# Nanobody binding to a carboxymuconolactone decarboxylase-like protein

The target was a carboxymuconolactone decarboxylase-like domain-containing protein from Myxococcales.

Target sequence: MSRISIPTADTAPAATRPVLQTLQRKLGRVPNLYATIGHSPGALQSMLAWEEALSRSRTISRREREQLNLHVSELNGCGYCISAHSAIGKSLGLSEQDIEAARVGAGANARENAILALARRVVRTGGHGAGGELVRAREAGLSEAEVVDVIAAVSLRSFTNAVAVIAQTELDWPKAPALPEA

Starting nanobody sequence: QVQLVESGGGVVQPGRSLRLSCAASGFSISNYFVGWYRQAPGKQRELVASIAILEGVTNYADSVKGRFTISRDNSKNTMYLQMNSLKPEDTAVYYCARDSDWIVLLDDEPDYWGQGTQVTVSS

Backbone model:
Amino acid sequence: MSRISIPTADTAPAATRPVLQTLQRKLGRVPNLYATIGHSPGALQSMLAWEEALSRSRTISRREREQLNLHVSELNGCGYCISAHSAIGKSLGLSEQDIEAARVGAGANARENAILALARRVVRTGGHGAGGELVRAREAGLSEAEVVDVIAAVSLRSFTNAVAVIAQTELDWPKAPALPEA
Amino acid sequence: QVQLVESGGGVVQPGRSLRLSCAASGFSISNYFVGWYRQAPGKQRELVASIAILEGVTNYADSVKGRFTISRDNSKNTMYLQMNSLKPEDTAVYYCARDSDWIVLLDDEPDYWGQGTQVTVSS
């Protein structure tokens, strides 16, 4: 049972209701986490706007973004978000192997690995001691804008991870499989 | 380059069927809110049928429920509109359109349209 209620179109704050209606129409349903964030119209609208702005900057690819989302969600222990981003990753064409690798912080090339290593540093320490990760990112060809956008993406994902973990949001995605043993 | 190309329009008698096709290129149709719109003479363009992003949930205008079926074939990157039991009121130019993907959810208008295909239902 969720510890923060999941509002419906009838019970959500007035300012959230149009956003939930749009999500229902375009997605086909309102993900429980988005509805939960919608208790705060400002938080929901800002989160969606920030997601959109980062996507439009085209610094990191949608594949790289979902790899980051999976890894950050794994590090933060967010089962809801791991399951949601596994489903999203599959819709973007990530294989089951791609998803498993991303969850443990492994990409397919130097650039992807540098992105994931930087993301892990931000999660683990808030950025303290990131000199090696920054050197690695630059050697892999990340620009200053790409580095900042990786950091921004971690912050966005950590926000949604924290809401889901605190709320114990009821899962409305296919449950992600357990990771294979090493 | 994003493109949407409609086909399958024509002139038919009431009660007959037509199947419209919309071939998409430059994007994956499964990642976007997509739909069929129509514009009758002297009227505003209206959404007829849509496929939501998650699990292919479909929605229909009340005027076409039970008669029209929207579908997609992701392997061919193509969307379809099966129109059964056609009525003179269905006469319109039909457009396929792309709206939002997962990230651009607050944008409330399609960003790409096909050229349109004429459907005329008359005896």
């Amino acid at each position: 049972m969720s510890r923060i209620s999941i509002p419906t179109a009838d019970t959500a704050p007035a300012a959230t209701r149009p956003v939930l209606q749009t999500l229902q129409r375009k997605l086909g349903r309102v993900p429980n986490l988005y509805a939960t964030i919608g208790h705060s119209p400002g938080a929901l609208q800002s989160m969606l706007a920030w997601e959109e702005a980062l996507s439009r900057s085209r610094t990191i690819s949608r594949r790289e973004r979902e790899q980051l989302n999976l890894h950050v969600s794994e590090l933060n222990g967010c089962g809801y978000c791991i399951s949601a981003h596994s489903a999203i990753g599959k819709s973007l064409g990530l294989s089951e192997q791609d998803i498993e690798a991303a969850r443990v912080g492994a990409g397919a090339n130097a650039r992807e690995n540098a992105i994931l290593a930087l993301a892990r540093r931000v999660v683990r320490t808030g950025g303290h001691g990131a000199g090696g990760e920054l050197v690695r990112a630059r050697e892999a060809g990340l620009s200053e804008a790409e580095v900042v956008d990786v950091i921004a993406a971690v912050s966005l994902r950590s926000f949604t991870n924290a809401v889901a973990v605190i709320a114990q949001t009821e899962l409305d995605w296919p449950k992600a499989p357990a990771l294979p043993e090493a | 380059q994003v493109q949407l190309v409609e086909s399958g329009g024509g002139v038919v008698q009431p009660g007959r069927s037509l199947r419209l096709s919309c071939a998409a290129s430059g994007f994956s149709i499964s990642n976007y809110f997509v739909g069929w719109y129509r514009q009758a003479p002297g009227k505003q363009r209206e959404l007829v049928a849509s496929i939501a992003i998650l699990e292919g949930v479909t929605n229909y205008a009340d005027s076409v429920k039970g008669r029209f079926t929207i579908s997609r074939d992701n392997s061919k990157n193509t969307m379809y509109l099966q129109m059964n039991s056609l009525k003179p009121e269905d006469t319109a130019v039909y457009y396929c359109a792309r709206d939002s993907d997962w990230i651009v959810l607050l944008d409330d208008e399609p960003d790409y349209w096909g050229q349109g295909t004429q459907v005329t239902v008359s005896s």

All structures and binding outcomes here were predicted by computation, and none was checked by experiment.

## CDR1 and CDR2 beside target residues R25 to R29

Design 1 made the substitution A52G in CDR2, and computed binding went down sharply. Binder A52 had rested against target L27, near the end of a helix, whereas the variant could not be placed reliably. Glycine lacks alanine's methyl group and loosens the backbone, and either effect may have unsettled the loop.

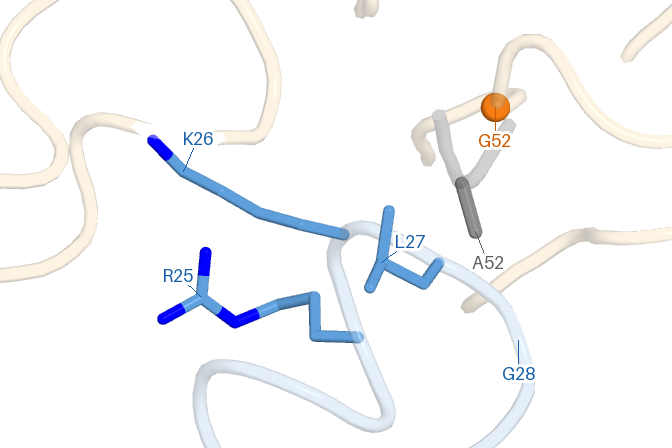
Binder A52G near target R25, K26, L27 and G28, with the old side chain in gray, the new in orange and target residues in blue. Here and below, any dashes link polar atoms that lie close in one sampled model; the description keeps to bonds found in a majority of the models.

Design 2 carried F33E in CDR1 and was predicted to bind more weakly than the parent sequence. The binder's ring had lain against target R25 and K26, and no trustworthy pose emerged with glutamate. Although both target residues are positive, nonpolar contact with their long side chains probably mattered more here than an opposite charge.

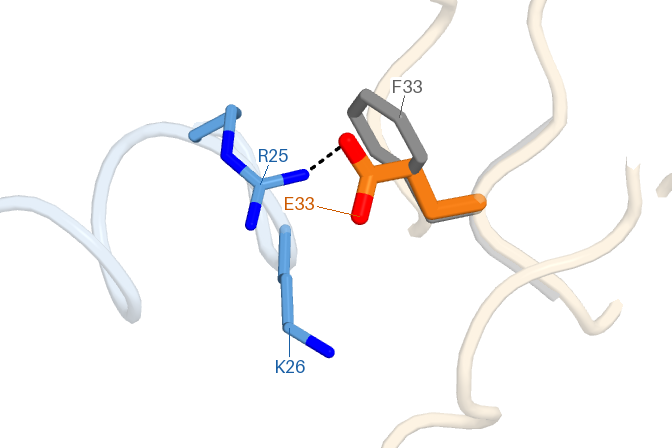
Binder F33E beside target R25 and K26.

Design 3, I53A/V57T in CDR2, was disfavored by the calculation. Binder I53 had touched target L27 and formed a backbone-to-backbone hydrogen bond with target K26, while binder V57 had covered target G28. The variant's placement was uncertain. Both substitutions reduced nonpolar surface, but their effects could not be separated.

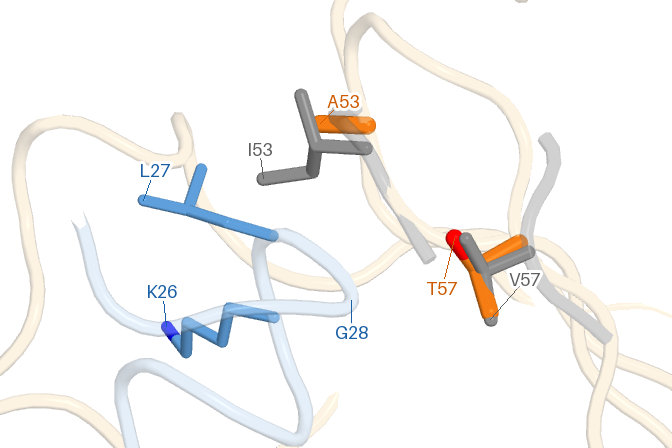
Binder I53A/V57T with target K26, L27 and G28.

In design 4, I53Y, the modelled interaction got much weaker. Isoleucine's contacts with target K26 and L27 gave way to a complex with no dependable arrangement. A bulky ring may have been hard to accommodate where the two backbones met.

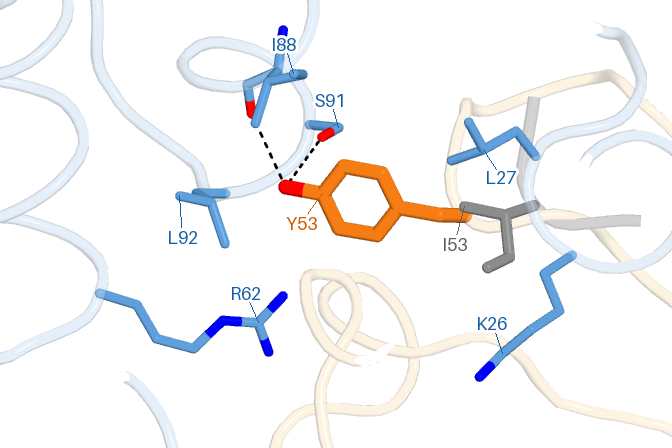
Binder I53Y among target K26, L27, R62, I88, S91 and L92.

Design 5 introduced F33Q, which was expected to hurt binding. Without the ring that had leaned on target R25 and K26, the binder again found no convincing position. Neutral glutamine lost ground as glutamate had, suggesting that the trouble was polarity or lost packing more than charge.

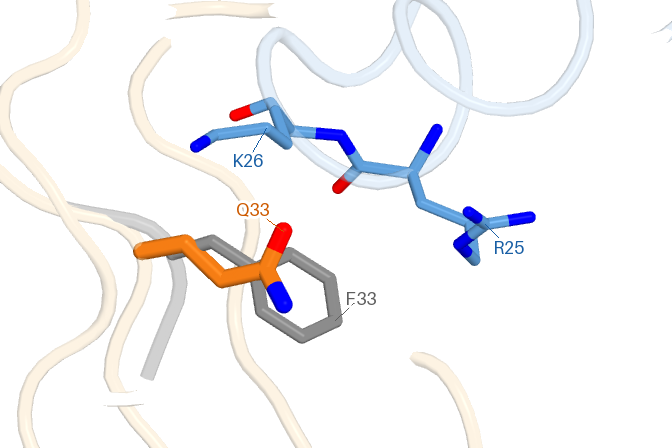
Binder F33Q next to target R25 and K26.

With V57P, design 6 was strongly disfavored by the calculation. Binder V57 had sat against target loop residue G28, and the proline variant gave no reliable complex. Proline restricts the backbone and removes an amide hydrogen, so it may have distorted CDR2. The starting nanobody remained the parent sequence.

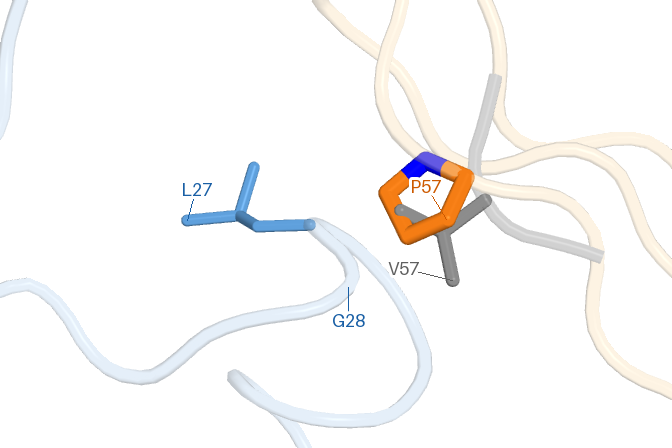
Binder V57P near target L27 and G28.

## The surface around target L27 and W173

Design 7 combined S30T/L54F, in CDR1 and CDR2, and was predicted to bind more tightly. Binder S30 had only grazed target S91, and threonine made no lasting contact. Binder F54 kept leucine's backbone hydrogen bond to target L27 and its packing against L27 and W173, though not R29.

CDR3 shifted too. The backbones of binder L105 and L106 gained hydrogen bonds to target E52, while binder S100 and L105 lost theirs to target K26, and binder W102 left target W173. An aromatic ring beside that target tryptophan was a plausible source of the gain, but neither substitution was tested alone. Both entered the parent sequence.

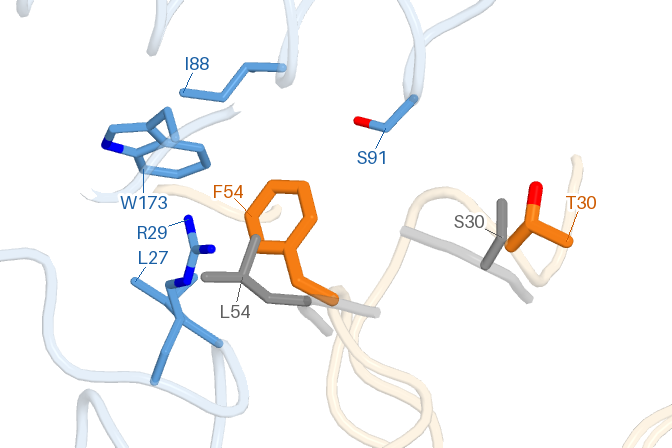
Binder S30T/L54F with target L27, R29, I88, S91 and W173.

Design 8 added E55L/L105I, in CDR2 and CDR3, and computed binding went down. Binder E55 had formed a salt bridge with target R29, while binder L105 had nestled against target L23, K26 and L27 and hydrogen-bonded to E52. The variant adopted a different pose, with binder L55 only brushing target L27, I88 and W173, and binder I105 scarcely reaching target T22. Losing the salt bridge may have freed the binder to move, though the pair left the cause open. Neither substitution was kept.

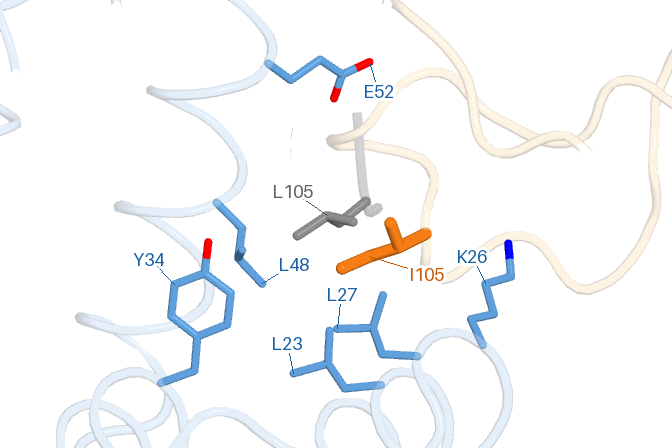
Binder L105I among target L23, K26, L27, Y34, L48 and E52.

Design 9 carried F33I alone and was predicted to bind much more weakly than the parent sequence. Phenylalanine had spanned target R25 and K26, but isoleucine reached only K26. Binder F54 lost its backbone bond to target L27, binder E55 its salt bridge to target R29, and binder L105 its packing on target L27. New CDR2 contacts with target R25, A87 and S91 apparently did not compensate, and the substitution was dropped.

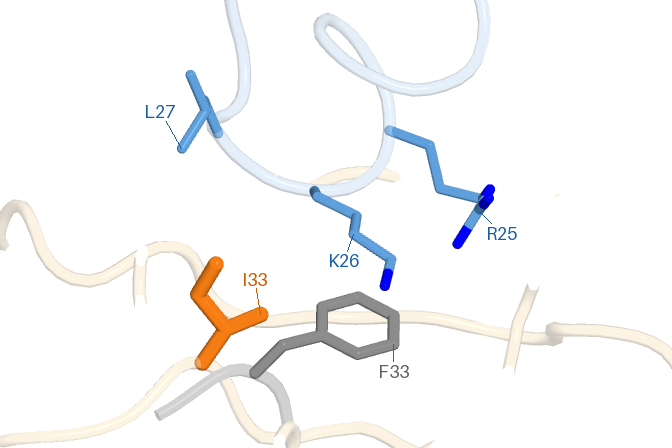
Binder F33I beside target R25, K26 and L27.

## CDR3 and its neighbors on the target helices

In design 10, I103R in CDR3, the modelled interaction got stronger. Binder I103 had touched target E51, and arginine lay along both E51 and S55, although it also approached the positive target R65. Binder Y32 gained a hydrogen bond to target R62, and binder L106 reached target V19 and Q45, while binder L105 and L106 let go of target E52. A long, positively tipped side chain probably suited the polar surface around target E51 well enough to outweigh any repulsion. This design became the parent sequence.

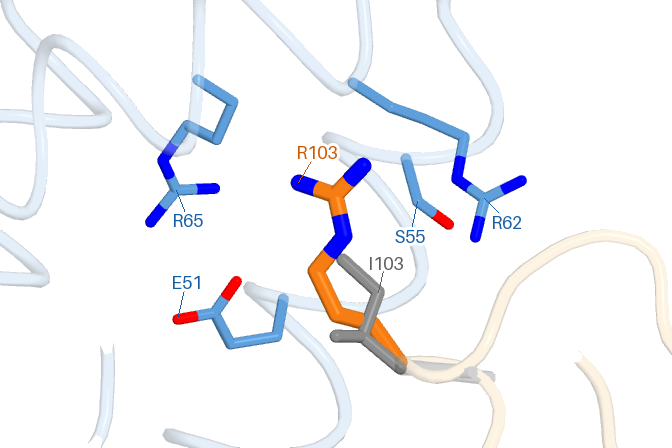
Binder I103R with target E51, S55, R62 and R65.

Design 11 placed F33I in this new background, and computed binding fell steeply. Binder F33 had still been lying across target R25 and K26, and the variant had no credible pose. The smaller side chain may again have supported the neighboring loops poorly, and it was not retained.

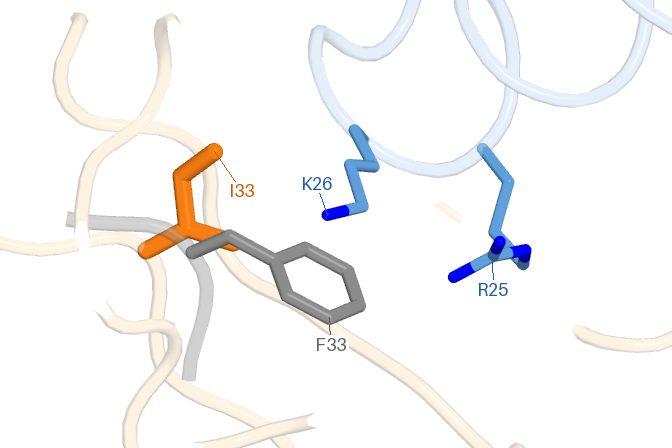
Binder F33I near target R25 and K26.

Design 12 changed all three CDRs with F33I/I53L/L105I, and computed binding went up greatly. Binder I33 touched target K26 but no longer R25. Binder L53 kept the backbone bond to target K26, added packing against L27, S91 and L92, and hydrogen-bonded through its backbone to S91. Binder I105 held on to target L23 and L48 while exchanging K26 and L27 for V19 and T22. Nearby, binder N31 reached target L92, binder A52 left target L27, and binder F54 moved from target L27 and I88 to R29 and A87.

Broader packing across the helices may explain the gain, but no single substitution could be credited. F33I had been strongly disfavored twice on its own, and L105I had belonged to a disfavored pair, so a side chain's value seemed to depend on its neighbors. All three passed into the parent sequence.

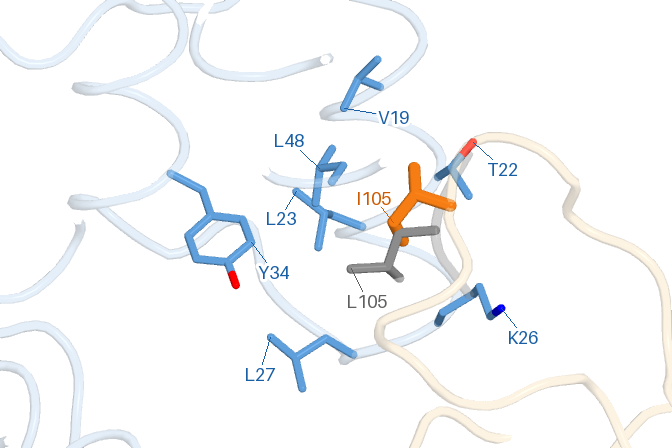
Binder L105I among target V19, T22, L23, K26, L27, Y34 and L48.

## The CDR2 face and its flanks

Design 13, S50Y/L53F/V57I in CDR2, was expected to hurt binding badly. Binder S50 had hardly reached target R25, whereas tyrosine pressed against R25 and K26. Binder F53 kept leucine's packing partners and its bond to target K26 and added target I88, but lost the hydrogen bond to S91. Binder I57 covered target G28 as valine had. Binder F54 and V104 gained contacts, yet binder F54, N59 and W102 parted from target P174, R25 and Y34, respectively. The larger side chains may together have crowded an already close fit, and none was kept.

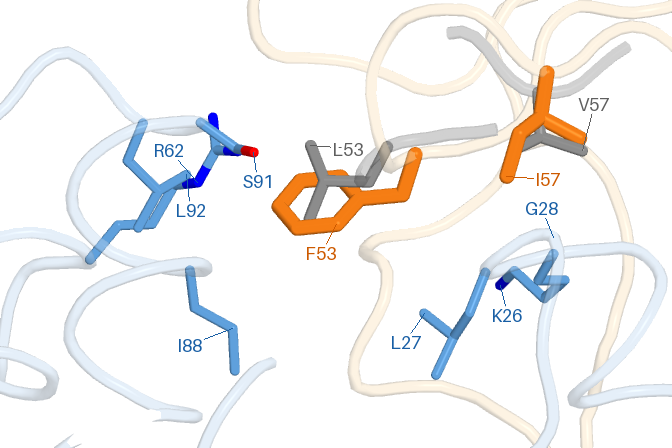
Binder L53F/V57I with target K26, L27, G28, R62, I88, S91 and L92.

The calculation disfavored design 14, N59R in CDR2. Binder N59 had rested on target R25 and hydrogen-bonded to its backbone. Arginine preserved the packing but lost that bond and brought two positive charges together, which likely accounted for the decline. The parent sequence kept asparagine.

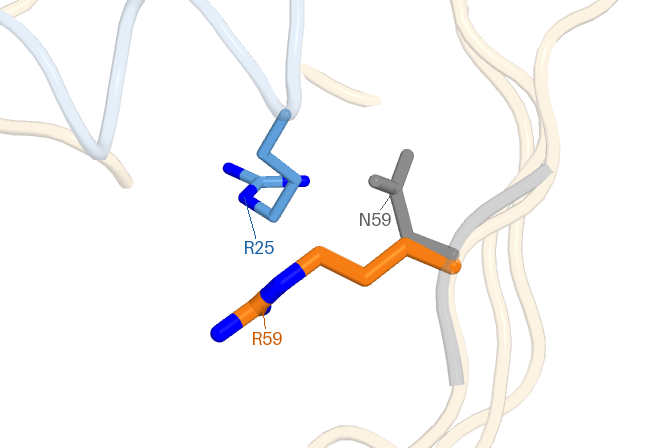
Binder N59R beside target R25.

Design 15 carried Y32V/F54Q/L106Y, one substitution in each CDR, and the modelled interaction became far weaker. Binder Y32 had packed against and hydrogen-bonded to target R62. Binder F54 had lain among target R29, A87, W173 and P174 with a backbone bond to L27, and binder L106 had covered target L48 and A49 with a backbone bond to E52. The variant could not be positioned with confidence. Removing two rings and enlarging the leucine may have disturbed several patches at once, so no one substitution could be blamed.

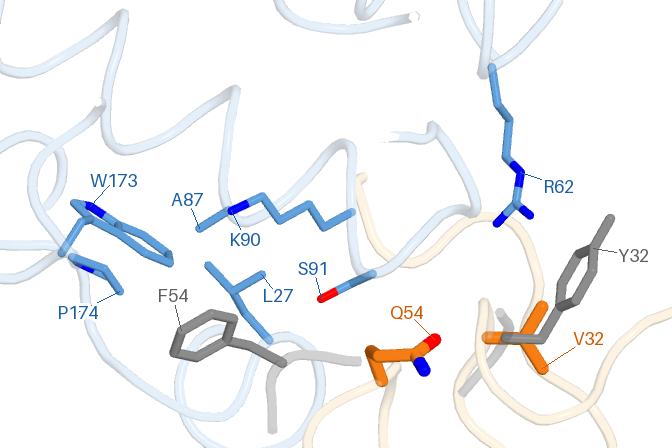
Binder Y32V/F54Q, with the variant laid onto the parent sequence's pose, near target L27, R62, A87, K90, S91, W173 and P174.

## The whole interface

Design 12 was the best overall. It differed from the start by S30T/F33I/I53L/L54F/I103R/L105I, had a confidently modelled interface and was predicted to bind far more tightly.

Final nanobody sequence: QVQLVESGGGVVQPGRSLRLSCAASGFSITNYIVGWYRQAPGKQRELVASIALFEGVTNYADSVKGRFTISRDNSKNTMYLQMNSLKPEDTAVYYCARDSDWRVILDDEPDYWGQGTQVTVSS

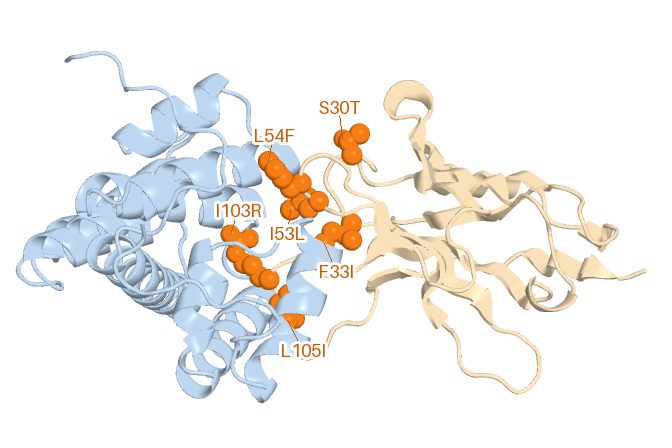
The whole final complex, with the target in pale blue, the binder in pale orange and side chains that differ from the start as orange spheres.

The predictions favored a binder whose backbone at positions 53 and 54 paired with target K26 and L27, surrounded by well-fitted nonpolar side chains. The best combination had leucine at binder position 53, phenylalanine at 54 facing target W173, alanine at 52 and valine at 57. In CDR3, binder W102, I105 and L106 covered nonpolar helix surfaces that included target L23, L48 and I88. Binder position 33 was best kept hydrophobic, with isoleucine favored only alongside I53L/L105I.

Around this core, the favored design matched polar groups. Binder R103 formed salt bridges with target E51 and E66, binder E55 paired with target R29, and binder N59 held the backbone of target R25. Binder Y32 and D101 engaged target R62, while other CDR3 aspartates met target R25 and R56.

The calculations argued against glutamate or glutamine at binder position 33, glycine at 52, tyrosine and perhaps any aromatic ring at 53, proline at 57 and arginine at 59.